The starting design was an 85-residue minibinder that laid two helices and their connecting loop against a DsrE family protein from Eubacteriales. All structures and binding outcomes described here were computed, not measured.

Target sequence: MRVIFHIDELNKWPLLLANVTNFLSAEAEATVEVVAYAEAVTYYVGDKELPEKLIGKVDFVACGNALKAWEIETGLLPGYVRVVPSGVVEIIHKQAEGYYYIRP

Starting binder: SFLSEANLEGFIELMREAIEQAKNGMLSVDDMKEVISIGYEVLRRGAEERASGAGSSDSEATRALLAELERVARAAEEQLRRMLQ

Backbone model:
Amino acid sequence: MRVIFHIDELNKWPLLLANVTNFLSAEAEATVEVVAYAEAVTYYVGDKELPEKLIGKVDFVACGNALKAWEIETGLLPGYVRVVPSGVVEIIHKQAEGYYYIRP
Amino acid sequence: SFLSEANLEGFIELMREAIEQAKNGMLSVDDMKEVISIGYEVLRRGAEERASGAGSSDSEATRALLAELERVARAAEEQLRRMLQ
Repeated sequence: MRVIFHIDELNKWPLLLANVTNFLSAEAEATVEVVAYAEAVTYYVGDKELPEKLIGKVDFVACGNALKAWEIETGLLPGYVRVVPSGVVEIIHKQAEGYYYIRP
Repeated sequence: SFLSEANLEGFIELMREAIEQAKNGMLSVDDMKEVISIGYEVLRRGAEERASGAGSSDSEATRALLAELERVARAAEEQLRRMLQ
């Protein structure tokens, strides 16, 4: 099973991470991608670390256009965060490939 | 199937989000063109599946979702035209 999560609100990160954790507990072999855009991209450079158990299992992605809007240089991102030019384009392409789209 | 109700709902949601981002200056012309292209590809596949009588693409719910996707694709085209002015 392949799933892609879309997050655009900074305050939704705790719910998103809980949902991803629970999903992987039930579907350990799933492919999981998380795409952050808008204010949600600022979480990647915030004070809170992503759960260590998810870093090796989840493809964490940032919208490049959102990073520019929030004046975040890509060099400030943790090394495990992948940048794409546009978050919505990334998501719609993955959905067209057969990923299930989830927005908490 | 590619045209499941869940997939069609996702495409509609994402196209609406793309329109909103474009209105806020957060989506390039090229990205908007790509989103529209994917939307019409989904619509074309839906028309082909309905013409062949295959699968769930003939259900009332699927037909309604394809009609909604078409409305959103037209709205996206209108937004693109505004961006090109």

On the binder's first helix, Phe11 and Leu14 covered target Ile92 and Gln95, while Glu17, Ala18 and Gln21 gathered around target Val88. Met26, in the loop, rested on target Asn65. From the second helix, Asp31 met target Val89, Val35 and Ile38 met Ile92, and Glu34 hydrogen-bonded to His93. Each variant carried binder mutations and was compared with its parent, the best design up to that point.

A6E left predicted affinity about the same. Neither alanine nor glutamate at this first-helix position kept steady contact with the target, which probably explains why the added charge was tolerated. The mutation was not kept.

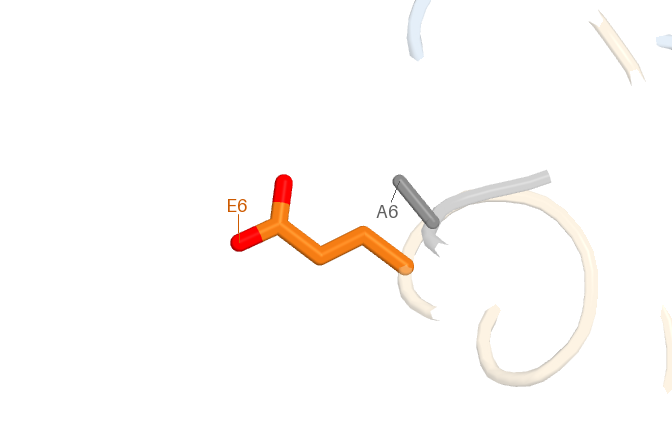
A6E, with no target residue near enough to draw; close-ups show the old side chain in gray, the new in orange and target residues in blue. Here and below, any dashes link polar atoms that lie close in one sampled model; the description keeps to bonds found in a majority of the models.

F11I came out level with the parent in the prediction. The phenyl ring had spanned target Ile92, Gln95 and Ala96, whereas isoleucine reached only Gln95. A branched hydrophobic side chain could apparently stand in for the ring, but offered no advantage, so Phe11 stayed.

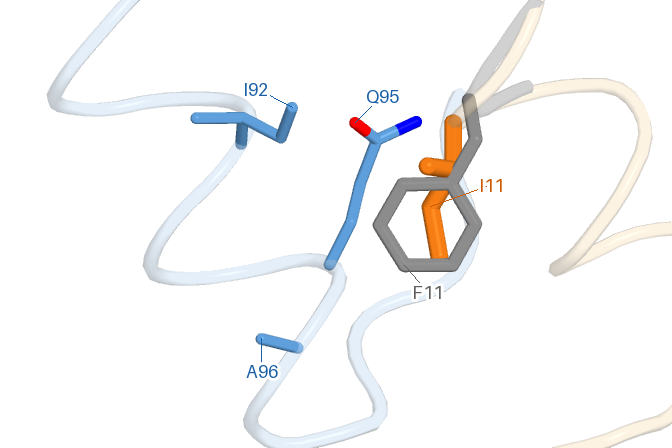
F11I beside target Ile92, Gln95 and Ala96.

Q21K was predicted to bind far more weakly. Lysine lay against target Tyr37 and Val88 just as glutamine had, so its contacts alone do not explain the drop. A positive charge may be costly beside these largely nonpolar side chains.

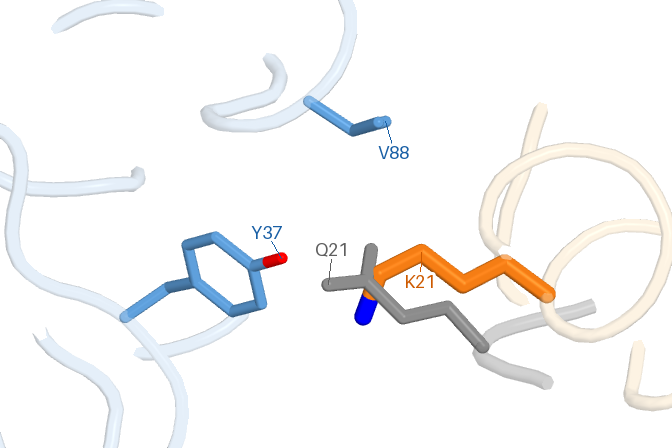
Q21K with target Tyr37 and Val88.

With D31E, the modelled interaction got stronger. Aspartate had leaned on target Val89; the longer glutamate instead grazed Pro85 and Ser86. Binder Leu27 took over at Val89, and binder Gln21 gained a hydrogen bond to Ser86. Giving the valine a hydrophobic neighbour in place of a carboxylate plausibly helped. This variant became the parent.

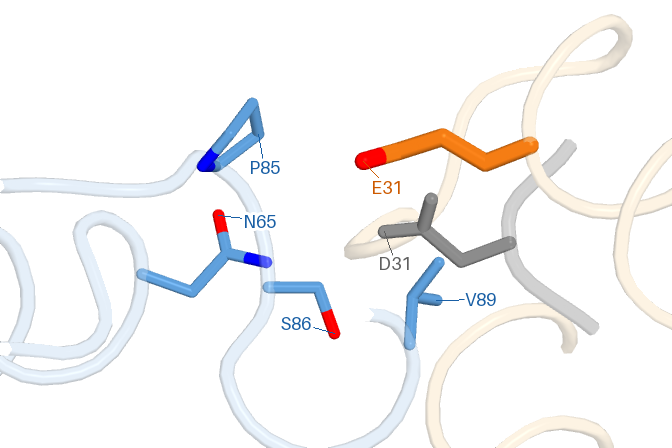
D31E among target Asn65, Pro85, Ser86 and Val89.

E31I came out far behind in the prediction. Glutamate had only brushed target Pro85 and Ser86, yet with isoleucine the binder could not be placed reliably. A flexible, polar side chain may suit this target loop better than a branched, nonpolar one.

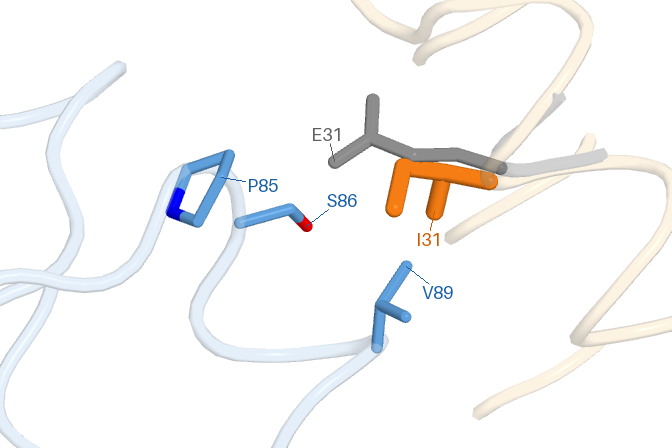
E31I laid onto the parent's pose, near target Pro85, Ser86 and Val89.

The pair F11N and R45W was computed to be strongly unfavorable. It removed the ring covering target Ile92 and Gln95 and added a bulky indole where arginine had skimmed target Ala96. No dependable pose emerged, and either mutation could have been responsible.

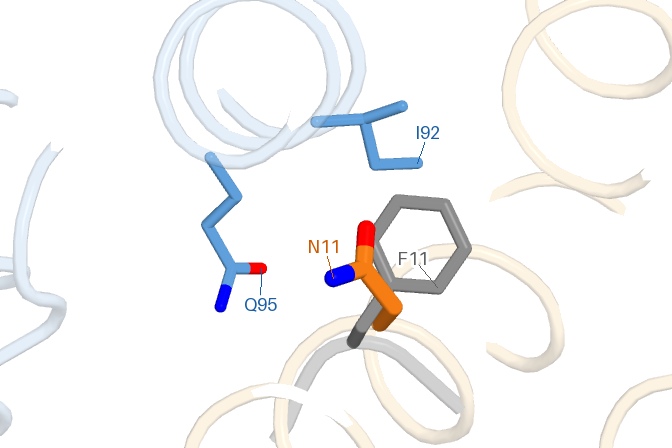
F11N laid onto the parent's pose, with target Ile92 and Gln95.

For E17Q with I38L, predicted affinity was much lower. In the parent, Glu17 hydrogen-bonded to target Tyr37, and Ile38 fitted against target Ile92, His93 and Ala96. The mutations look conservative, one removing a charge and the other moving a branch point, but the variant's placement was too uncertain to show which mattered.

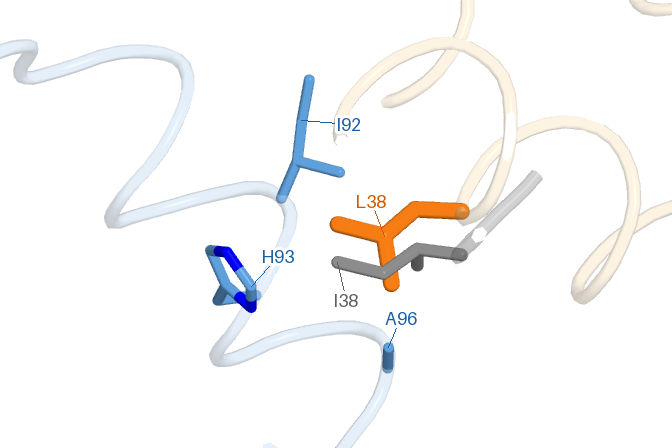
I38L with target Ile92, His93 and Ala96.

Combining N7Q and F11L made the modelled interaction much weaker. On the first helix, Gln7 hydrogen-bonded to the target backbone at Gly98, where asparagine had used Tyr101. Leu11 scarcely reached target Ile92 and Gln95, and the binder's loop lost its packing on target Asn65 and Val89. Thinner hydrophobic coverage is a likely cause.

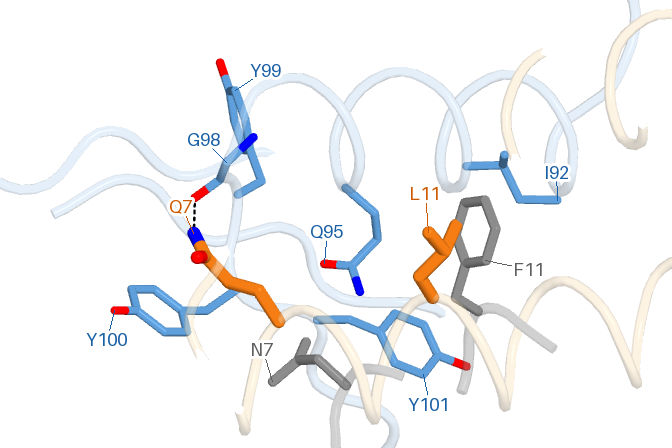
N7Q and F11L with target Ile92, Gln95 and Gly98 through Tyr101.

Q21S lowered predicted affinity. Glutamine had hydrogen-bonded to target Ser86, whereas serine made only glancing contact with Tyr37 and was probably too short to bridge the gap. The D31E variant remained the parent.

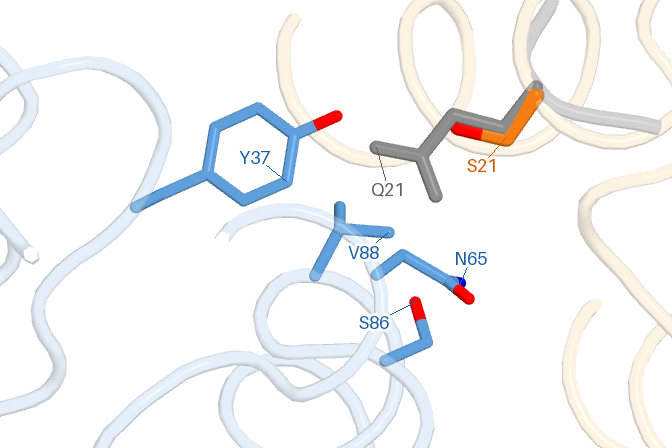
Q21S among target Tyr37, Asn65, Ser86 and Val88.

L14H together with Q21E was predicted to bind more tightly. Histidine preserved leucine's contacts with target Val88, Ile91, Ile92 and Tyr101 and added a hydrogen bond to Gln95, while Glu21 kept the bond to target Ser86. An imidazole can both pack and hydrogen-bond, which may suit a hydrophobic patch with a polar rim, although neither mutation was tested alone. Both were carried forward.

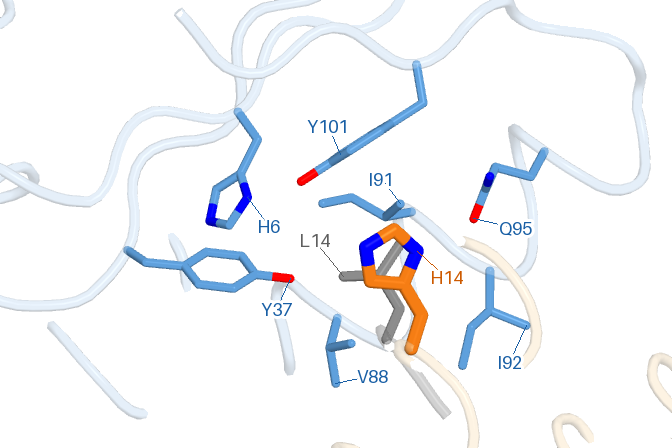
L14H with target residues including Val88, Ile91, Ile92, Gln95 and Tyr101.

F11Y with A18S fell far behind in the prediction. Tyrosine retained the ring's packing and hydrogen-bonded to the target backbone at Gln95 and Ala96, while serine put a hydroxyl near nonpolar target Val88. The binder shifted, losing the bonds from Glu21 to target Ser86 and from Met26 to target Asn65. The local gains apparently did not repay the losses elsewhere.

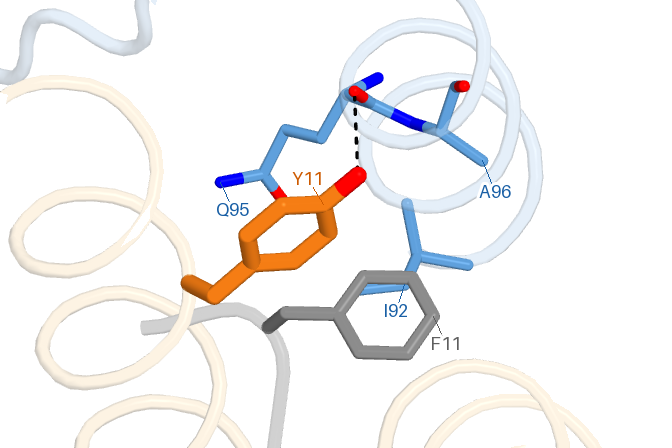
F11Y beside target Ile92, Gln95 and Ala96.

F11R and E34K together gave a much lower predicted affinity. Arginine hydrogen-bonded to target Gln95 but left Ile92, and lysine gave up glutamate's bond to target His93 to lie against Ile92. The binder moved, and its His14 lost the bond to Gln95. Positive charges may fit poorly around this hydrophobic patch.

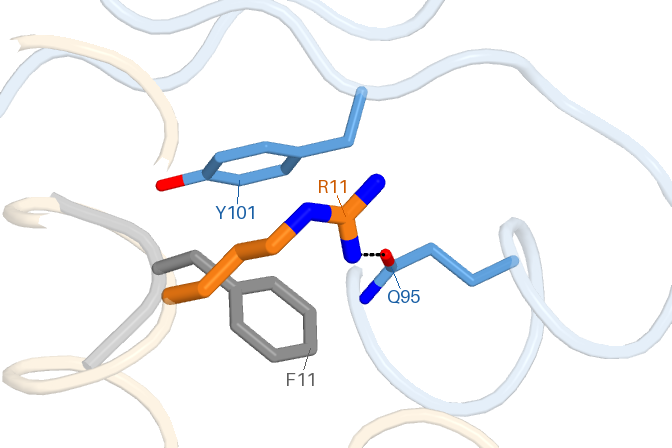
F11R with target Gln95 and Tyr101, the parent laid onto the variant's pose.

M26T plus V35Y was computed to be highly unfavorable. Met26 had held target Asn65 through packing and a backbone hydrogen bond, and Val35 had nestled against target Val89 and Ile92. Tyrosine might crowd that space and threonine might alter the loop, but there was no trustworthy pose to check either idea.

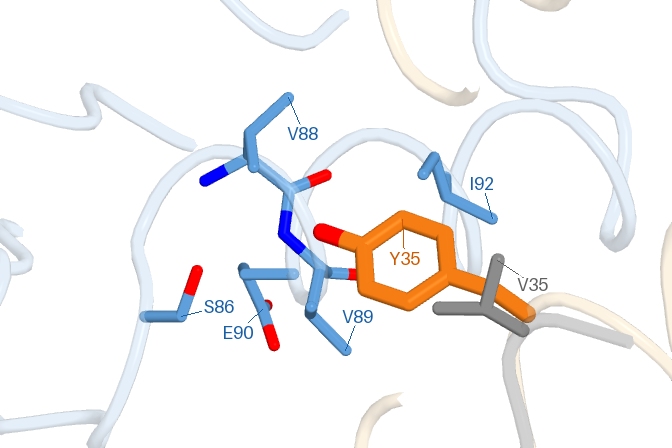
V35Y laid onto the parent's pose, near target Ser86, Val88, Val89, Glu90 and Ile92.

The variant with F11L and E34D was predicted to bind much more weakly. Leucine kept contact with target Ile92 but lost Gln95, while aspartate preserved the hydrogen bond to target His93. Both side chains became smaller, but these modest contact changes do not account for so large a loss.

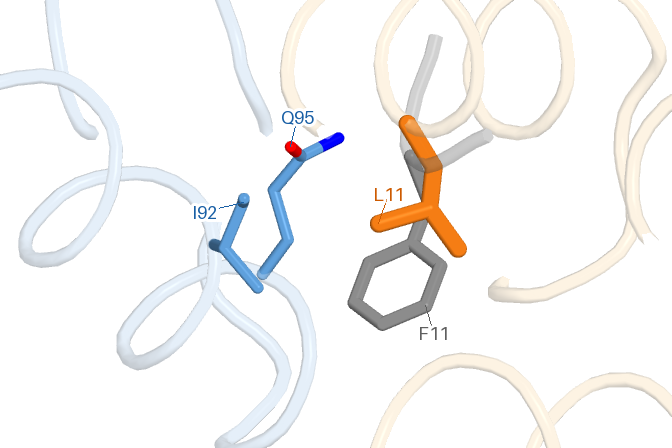
F11L with target Ile92 and Gln95.

With N7S and F11S, the modelled interaction weakened sharply. Asn7 had only skimmed target Gln95, whereas Phe11 had covered both Ile92 and Gln95. Replacing a broad ring with a small polar group is the likelier cause, though the mutations came together and the binder found no well-defined placement.

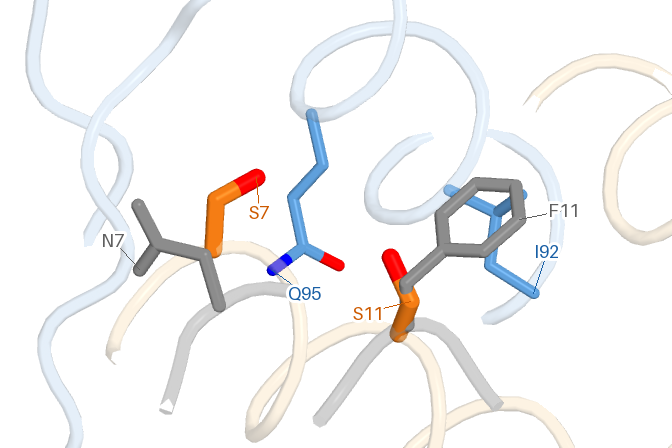
F11S and N7S with target Ile92 and Gln95.

N7Q with E21Q came out ahead in the prediction. The longer Gln7 reached target Tyr100, and the restored Gln21 traded the bond to target Ser86 for contact with Val88. Binder Glu31 now hydrogen-bonded to Ser86 and binder Met15 joined in at target Ile92, though Glu34 lost its bond to target His93. A neutral amide may sit more comfortably than a carboxylate near Val88, but the credit belongs to the pair. This variant became the parent.

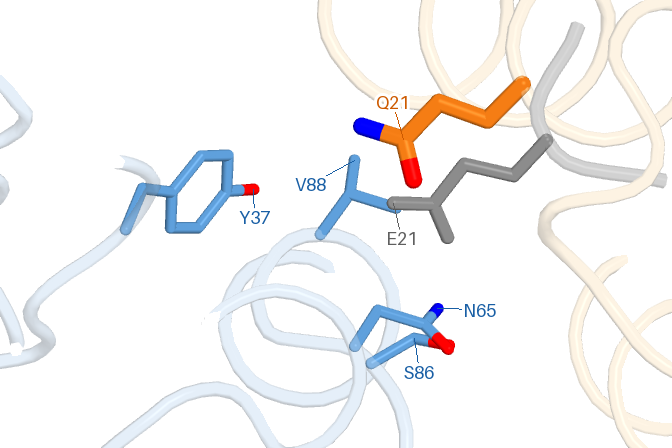
E21Q among target Tyr37, Asn65, Ser86 and Val88.

F11H with I38L greatly reduced predicted affinity. The more polar His11 kept target Gln95 but let go of Ile92 and Ala96, and Leu38 exchanged target His93 for Ala96. As the binder shifted, its His14 and Met15 also left Ile92, suggesting that uncovering this residue was costly. Neither mutation was kept.

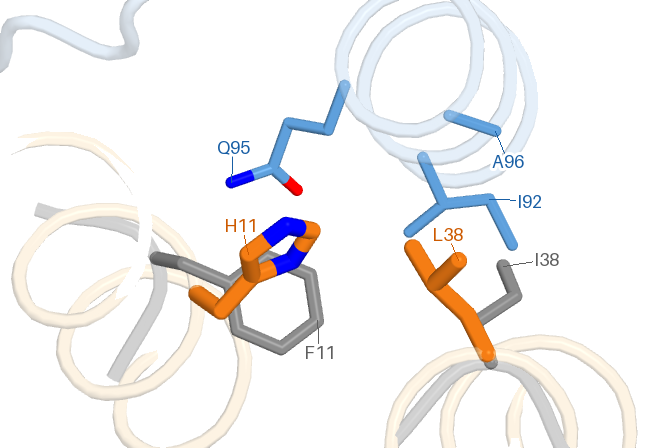
I38L and F11H with target Ile92, Gln95 and Ala96, the parent laid onto the variant's pose.

The best design overall therefore carried N7Q, L14H and D31E, with position 21 back at glutamine. It came out far ahead of the start in the prediction, and its interface was modelled with confidence.

Best binder: SFLSEAQLEGFIEHMREAIEQAKNGMLSVDEMKEVISIGYEVLRRGAEERASGAGSSDSEATRALLAELERVARAAEEQLRRMLQ

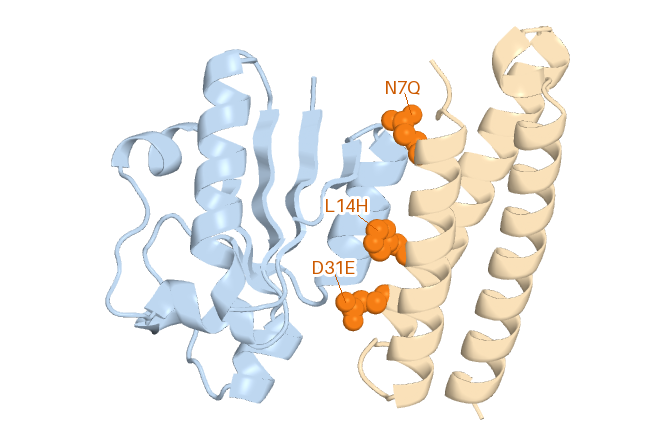
The whole final complex, with the target in pale blue, the binder in pale orange and side chains that differ from the start as orange spheres.

The predictions favored a binder that covered the target's hydrophobic helical face at Val88, Val89, Ile91 and Ile92. Binder Phe11, Met15, Ala18, Leu27, Val35 and Ile38 supplied the nonpolar surface, and His14 combined packing with a hydrogen bond to target Gln95. Around this patch they favored polar side chains with enough reach: glutamate at 31 for target Ser86, glutamine at 21 beside Val88, and glutamine at 7 against Tyr100. Of the retained mutations, only D31E was tested alone.

The clearest things to avoid were lysine or serine at binder position 21 and isoleucine at 31. Position 11 tolerated isoleucine, but every other replacement, always paired with a second mutation, fell far behind in the prediction. So did the pairs containing tyrosine at 35 or leucine at 38. The predictions thus favored keeping phenylalanine at 11 and compact, β-branched side chains at 35 and 38, all closing around target Ile92.